Q: What is the target, and where does the binder sit?

A: It is a DUF4242 domain-containing protein from Alphaproteobacteria. A 78-residue helical minibinder lies against its strands, which are bordered by acidic helices and loops. All structures and binding changes here are computed, not measured.

Q: The target sequence is MAIKNWMAIHTFVSDEARREYCTPPKEVATEKEWAAYGDSLPRAKCRQEWLGTDEFFFCHWQAESEEDIHAELADIGLDKLINTVCYEMHRFTSFYRNSDDKRVYPPLDVDDNAELAERVHQG

The starting binder is MTNRQKRVLKDNEFFILIFLNRNKKIVKNSGEFDKAAAEFFDFLREHARENLPSEADVDEVVDAAQRVFDHMVAKMYQ

Here is the predicted structure of the unmutated complex.
């Protein structure tokens, strides 16, 4: 199966979990060391993390499936600290990617998209 | 599941994250949380009905959403 791009939404399961995740270790990793670690993961690769001061944060993962991301989080022990939902993303562009590739516009499934557009999300 | 059902489930999963984040302080107060959760699942079911062609499809998606919800809540009780 092909590698896909995912936006994971992580929410902390408790204040204690948030404090555990956000407490700096004695030796803080550099960004380069973090990136090498994320690339080293066997089931799913973590490419970006966006951590603020709220009870949630976002990560960009590359994996064949959402199940691979959940399995990786379990293997590294993070699944005990966070609840996670993943959404496949078809376009990612960034100031830091310097390519001539044109922006991706994912195809619309007319029947599904038309039906969805008529039934506005209530969330 | 159909593709349409999978999309509705992903909506439900997003709503579950928001609901649990907003209600995390009462998650261990079973009476207040149970009432809020029941009203929340009424919302999820209505959303599914608006987007799926049959009650069987709705039931399948909401059952899957219930399993996601229960898994996340169990982690929050720790």
């Amino acid at each position: 199966m092909a590698i896909k791009n995912w936006m994971a939404i992580h929410t902390f399961v408790s204040d204690e979990a948030r404090r555990e995740y956000c407490t700096p270790p004695k030796e803080v990793a550099t960004e380069k060391e973090w990136a090498a670690y994320g690339d080293s993961l066997p089931r799913a690769k973590c490419r970006q993390e966006w951590l603020g001061t709220d009870e949630f944060f976002f990560c960009h993962w590359q994996a064949e499936s959402e199940e691979d991301i959940h399995a990786e989080l379990a293997d590294i022990g993070l699944d005990k600290l966070i609840n996670t939902v993943c959404y496949e993303m078809h376009r990612f562009t960034s100031f830091y990617r310097n390519s001539d590739d044109k922006r991706v516009y994912p195809p619309l499934d007319v029947d599904d998209n038309a039906e969805l557009a008529e039934r506005v999300h209530q969330g | 599941m159909t593709n349409r059902q999978k999309r509705v489930l992903k909506d439900n999963e997003f709503f579950i994250l928001i609901f649990l984040n907003r209600n995390k302080k009462i998650v261990k107060n079973s009476g207040e949380f149970d009432k809020a959760a029941a009203e929340f699942f009424d919302f999820l079911r209505e959303h599914a009905r608006e987007n799926l062609p049959s009650e069987a499809d709705v039931d399948e998606v909401v059952d899957a959403a219930q399993r996601v919800f229960d898994h996340m809540v169990a982690k929050m009780y720790q």

How do they meet?

A: On binder helix 1, F14 and L17 cover the strands, while R4, K10 and K24 pair with target E115, E66 and E55. Helix 3 contributes M72, K75 and M76. Each trial mutates the template, the best binder so far.

Q: How is binding affected by N21A+H47Y+N51Y?

A: It isn't, really, in the prediction, so the template stays. Binder position 21 trades a glancing contact with target E55 for one with F56. On helix 2, position 51 stops brushing target L116 and position 47 remains unengaged. Binder K24 and K25 gain salt bridges to target D15, without net benefit.

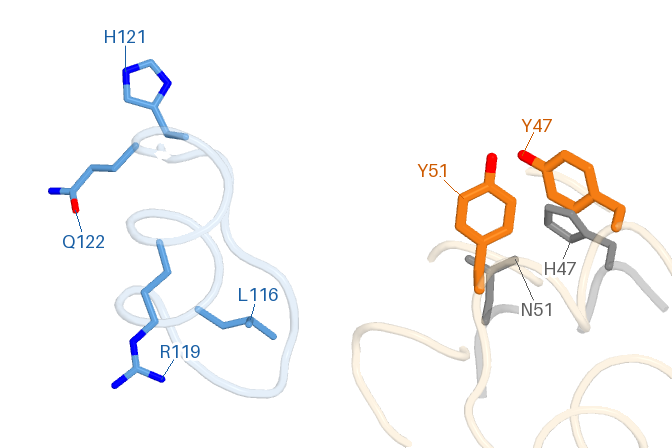
N51Y and H47Y, with old side chains gray, new ones orange, and target L116, R119, H121 and Q122 blue. Dashes in these pictures mark polar contacts in a single prediction; the text follows the consensus of the predictions, so the two can differ.

Q: Will the target be bound less tightly after F14V+L17K?

A: Yes, far less tightly, as predicted, and no reliable pose emerges. Binder F14 rests on target I9, and L17 on target I9, N83 and V85. Shrinking one and charging the other probably spoils this largely nonpolar fit.

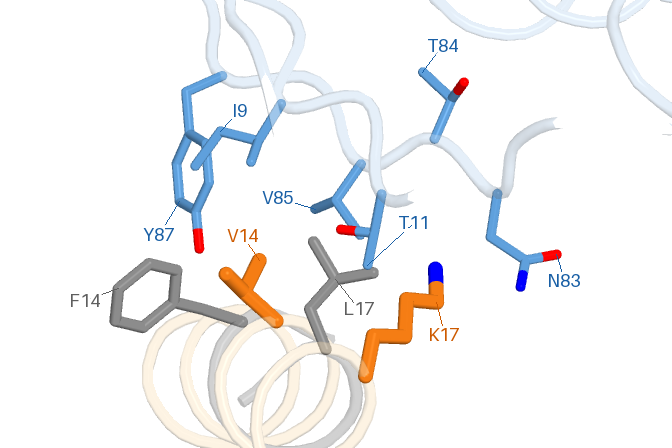
L17K and F14V with target I9, N83, V85 and Y87.

Q: Might the R7P+K10Y variant be expected to bind more poorly?

A: Yes, much poorer binding is expected, with uncertain placement. Binder R7 only grazes target D112, but K10 pairs with target E66 and hydrogen-bonds to the target's C86 backbone and Y87. Tyrosine cannot supply that charge, and proline may distort helix 1.

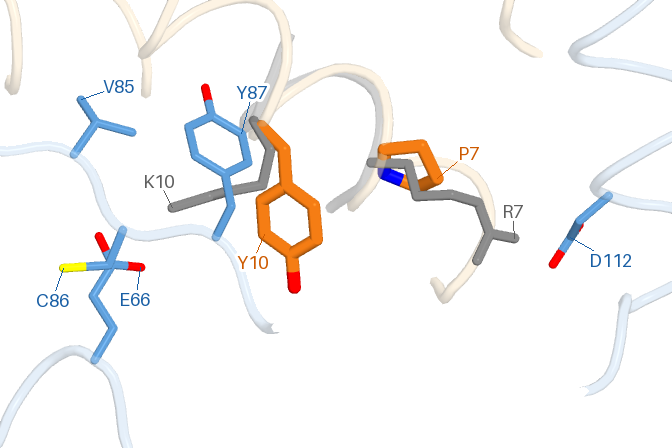
K10Y and R7P, laid onto the earlier pose, with target E66, C86, Y87 and D112.

Q: What's the binding verdict on F14L+F15Y+N51H?

A: Favorable: stronger predicted binding, making this the template. Binder L14 loses phenylalanine's packing against target I9 but keeps its backbone hydrogen bond to target Y87. Neither Y15 nor H51 steadily touches the target, so the contacts don't explain the gain.

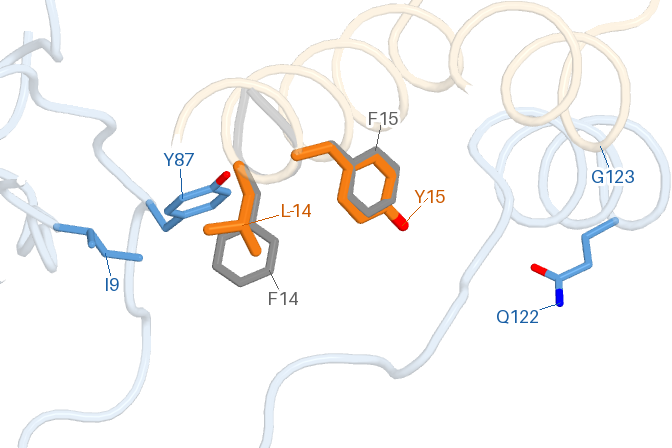
F14L and F15Y with target I9, Y87, Q122 and G123.

Q: Does E13W+M72Q give the target a stronger partner than the template?

A: No, a far weaker one is predicted, without a dependable pose. Binder E13 lies against target V85, close to the like-charged E66, and binder M72 rests on target N83. Any relief from repulsion may be outweighed by tryptophan's bulk or glutamine's polarity.

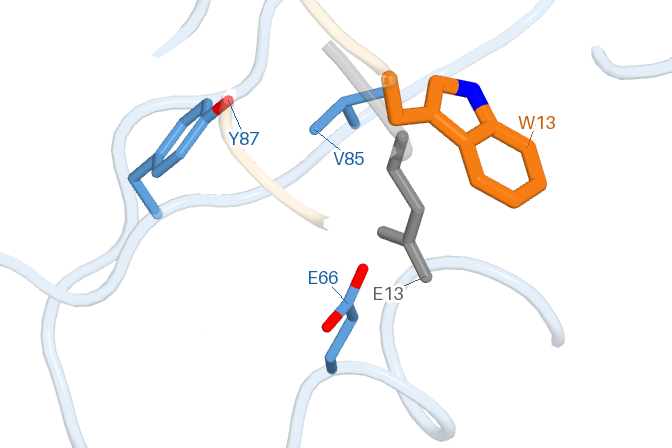
E13W with target E66, V85 and Y87.

Q: How is binding affected by T2S+N12L?

A: Positively, by prediction, and both mutations join the template. Neither binder position, 2 in a loop or 12 in helix 1, has a steady target contact before or after. Binder N21 now packs against target T11, so the effect may be indirect, perhaps through leucine's greater helix propensity.

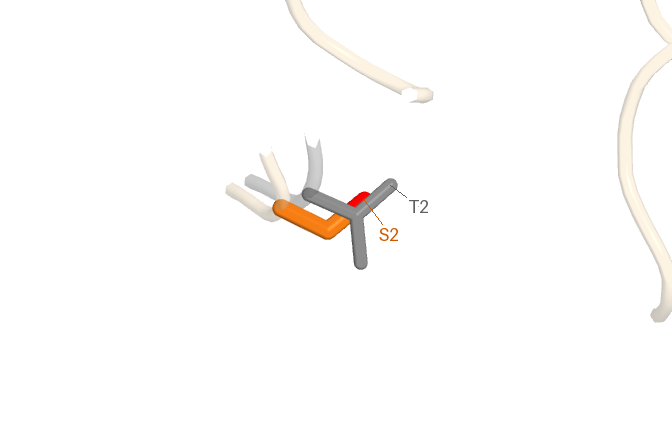
T2S, with no target residue close enough to draw.

Q: Will the target be bound less tightly after R22E?

A: No, about equally tightly in the model, and the template stays. Neither side chain at this helix 1 position engages the target, which probably explains why reversing the charge is tolerated.

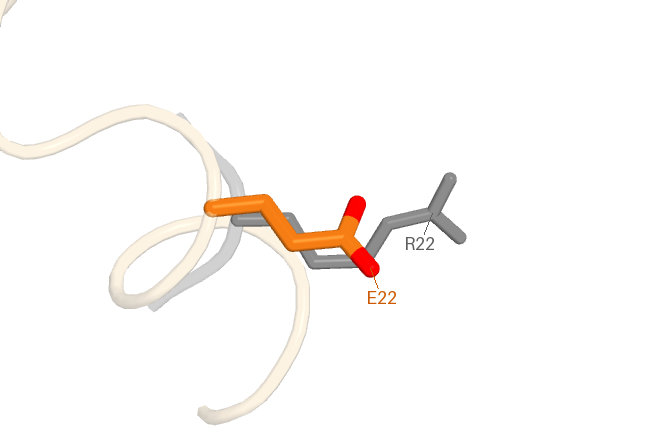
R22E, with no target residue in range.

Q: Might L17A+K24R+M72L be expected to bind more poorly?

A: Yes, far poorer binding is expected, and the pose is unresolved. Alanine probably cannot replace binder L17 across target I9, T11, N83 and V85. But binder K24, which holds target E55 and the F12 backbone, and binder M72, against target N83, also change, so the cause isn't isolated.

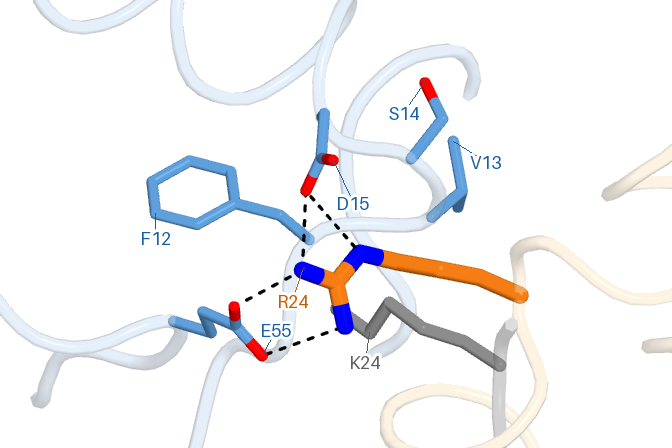
K24R with target F12, D15 and E55.

Q: What's the verdict on K10Y+L17Y+K75Y?

A: Unfavorable: much weaker predicted binding, in a different pose. Binder Y10 meets target I9 and F56 instead of E66, while binder Y17 moves to target F12, S14, D15 and E55. Binder position 75 exchanges hydrogen bonds to target D79, I82 and N83 for one to E20, plus nearby packing. The rings apparently cannot make up for the original contacts.

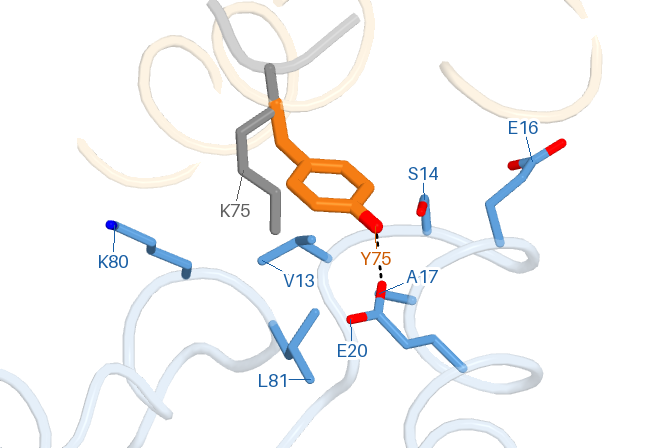
K75Y, with the old binder laid onto the new pose, beside target V13, S14, A17, E20 and L81.

Q: Does L14Y give the target a stronger partner?

A: No, a weaker one is predicted, so leucine stays. Binder Y14 keeps the backbone hydrogen bond to target Y87 and adds packing against target I9. More contact isn't necessarily better: the larger ring or its hydroxyl may suit this nonpolar spot poorly.

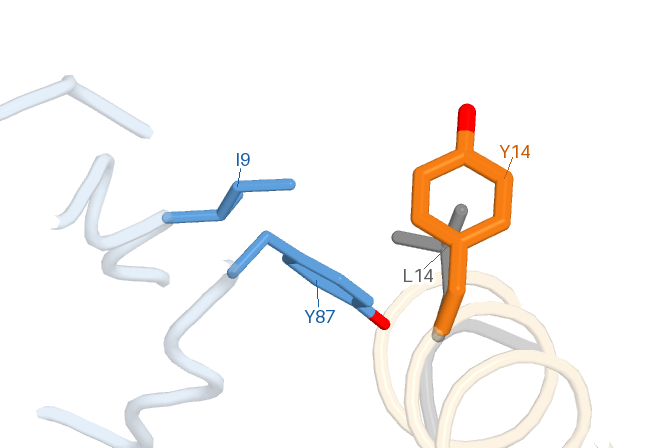
L14Y with target I9 and Y87.

Q: How is binding affected by Y77R?

A: Positively, in the model, and this becomes the template. Neither residue at this helix 3 position steadily contacts the target. Elsewhere, binder K24 and K75 gain salt bridges to target D15 and D79, while losing a hydrogen bond to target F12 and packing against V13, respectively. Binder L14 also loses its bond to target Y87. Extra positive charge may suit this acidic site from a distance.

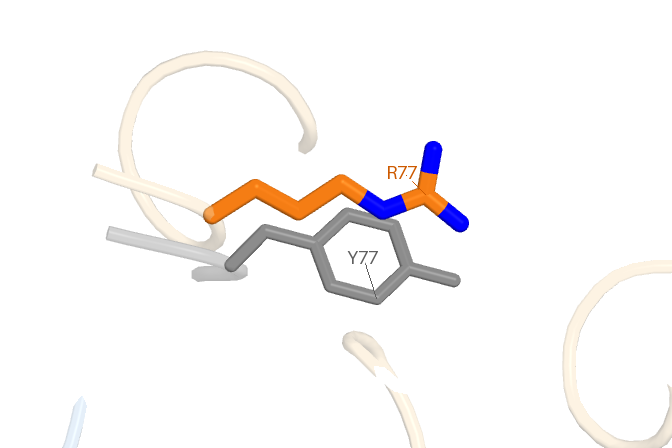
Y77R, with no target residue near enough to show.

Q: Will the target be bound less tightly after H47Y alone?

A: No, predicted binding is about equal, and the template keeps histidine. Neither ring makes a lasting target contact from helix 2.

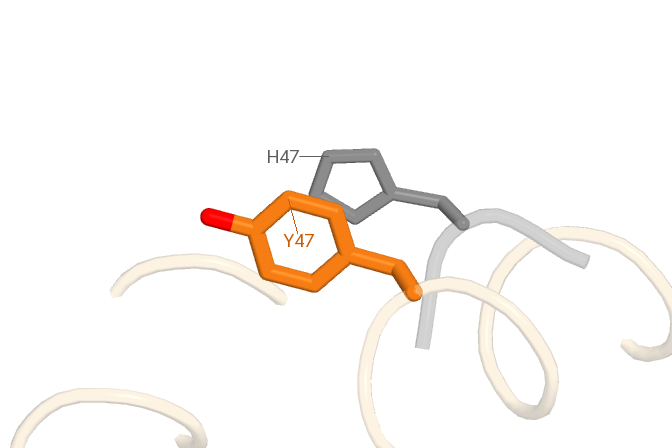
H47Y, with no target residue within drawing distance.

Q: Might N3H+L17I+K75M be expected to bind more poorly?

A: Yes, poorer binding is expected. Binder I17 keeps target T11 and V85 but loses I9 and N83, perhaps because isoleucine branches closer to the backbone. Binder M75 rests on target K80, giving up lysine's salt bridge and hydrogen bonds. New hydrogen bonds, including binder H3 to target D109, don't compensate.

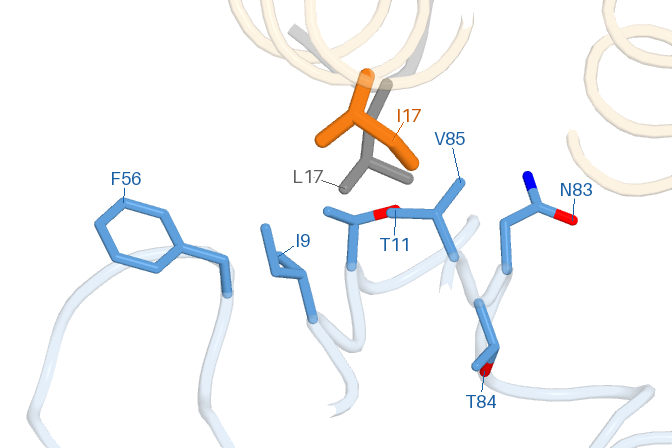
L17I with target I9, T11, N83 and V85.

Q: What's the verdict on K10P+E13I+N21T?

A: Unfavorable: far weaker predicted binding, with no trustworthy pose. Proline removes the binder amine that reaches target E66 and C86, and may kink helix 1. The other mutations could disturb binder E13's packing against target V85 and binder N21's against target T11 and E55.

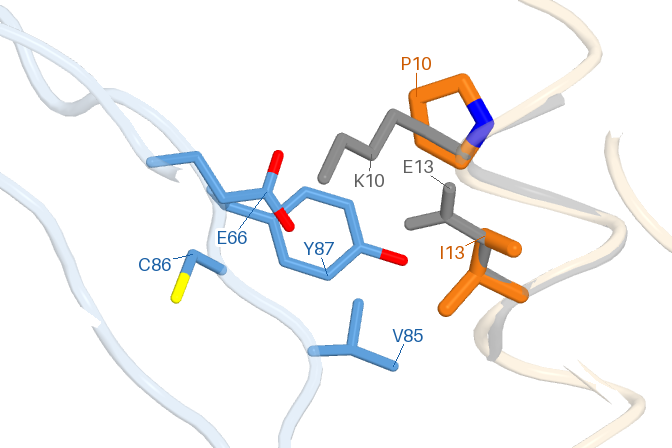
K10P and E13I, laid onto the earlier pose, with target E66, V85, C86 and Y87.

Q: Does R7D+E13Q+K75A give the target a stronger partner?

A: No, a much weaker one is predicted, and its position is uncertain. In the template, binder R7 pairs with target D109 and binder K75 with target D79. Reversing one charge and removing the other probably outweighs any benefit of neutralizing binder E13 near target E66.

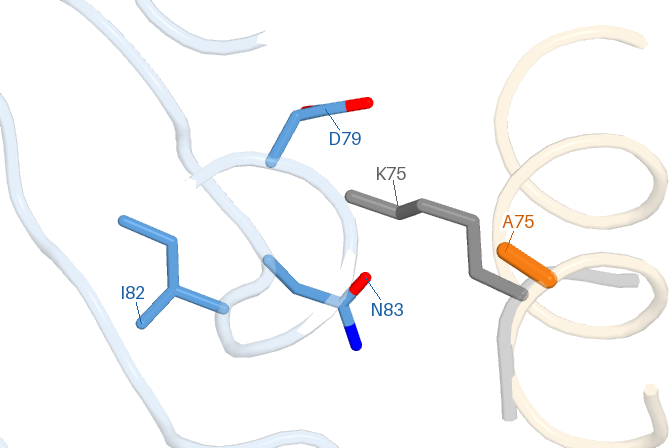
K75A, laid onto the earlier pose, with target D79, I82 and N83.

Q: How is binding affected by N3R+D11E?

A: Hardly at all, as modelled, so the template stands. Binder N3 only skims target D111, whereas R3 forms a salt bridge with target D109. Binder position 11 stays unengaged, and L14 regains its bond to target Y87. The new bridge may be too exposed to add much.

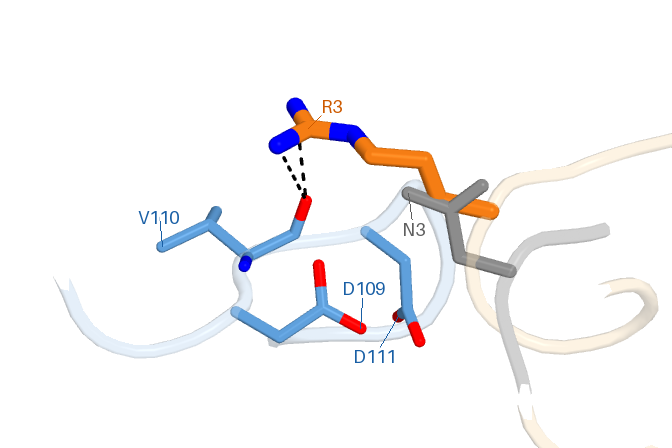
N3R with target D109, V110 and D111.

Q: Will the target be bound less tightly after R7A+L14M+L20R?

A: Yes, far less tightly by prediction, with no convincing pose. Alanine cannot keep binder R7's salt bridge to target D109. Binder L14 lightly touches target I9, V85 and Y87, and binder L20 grazes target N83, so longer replacements might crowd the strands. Their separate effects are unknown.

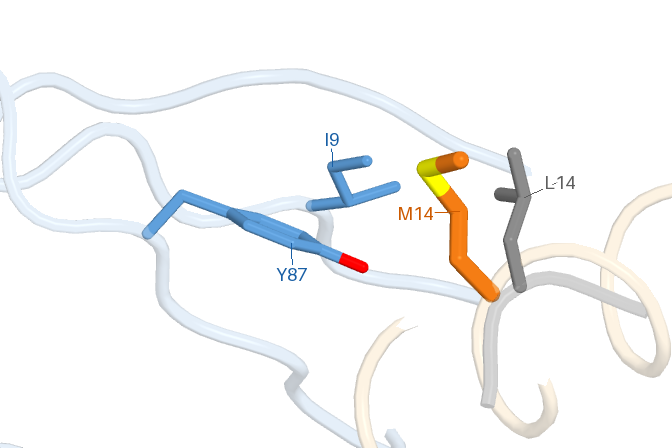
L14M with target I9 and Y87.

Q: Which design comes out best?

A: The one carrying T2S+N12L+F14L+F15Y+N51H+Y77R, predicted to bind far better than the start, although none of these residues holds a steady target contact in its confidently modelled interface.

Its sequence is MSNRQKRVLKDLELYILIFLNRNKKIVKNSGEFDKAAAEFFDFLREHAREHLPSEADVDEVVDAAQRVFDHMVAKMRQ

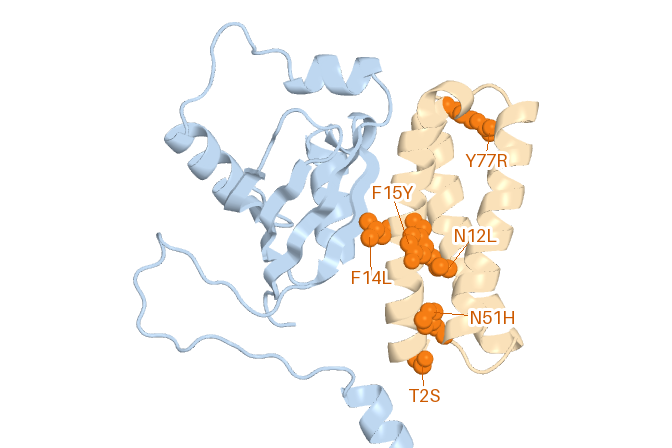
The final complex, with the target pale blue, the binder pale orange and side chains differing from the start as orange spheres.

Q: What does this target want from a binder?

A: The predictions favor a nonpolar center flanked by positive charge. Binder L17 covers target I9, T11, N83 and V85, supported by packing from binder E13, I18, N21, M72 and M76. Binder K10 and K75 reach target E66 and D79 and also hydrogen-bond to the target backbone. Binder R7 pairs with target D109, binder K24 with target D15 and E55, and binder K25 with target D15.

Single mutations favor leucine over tyrosine at binder position 14 and arginine over tyrosine at 77. The predictions disfavor proline in helix 1 and replacing binder R7, K10, E13, L17, M72 or K75, though that evidence comes from combined mutations. They favor keeping these contacts and adjusting the positions around them.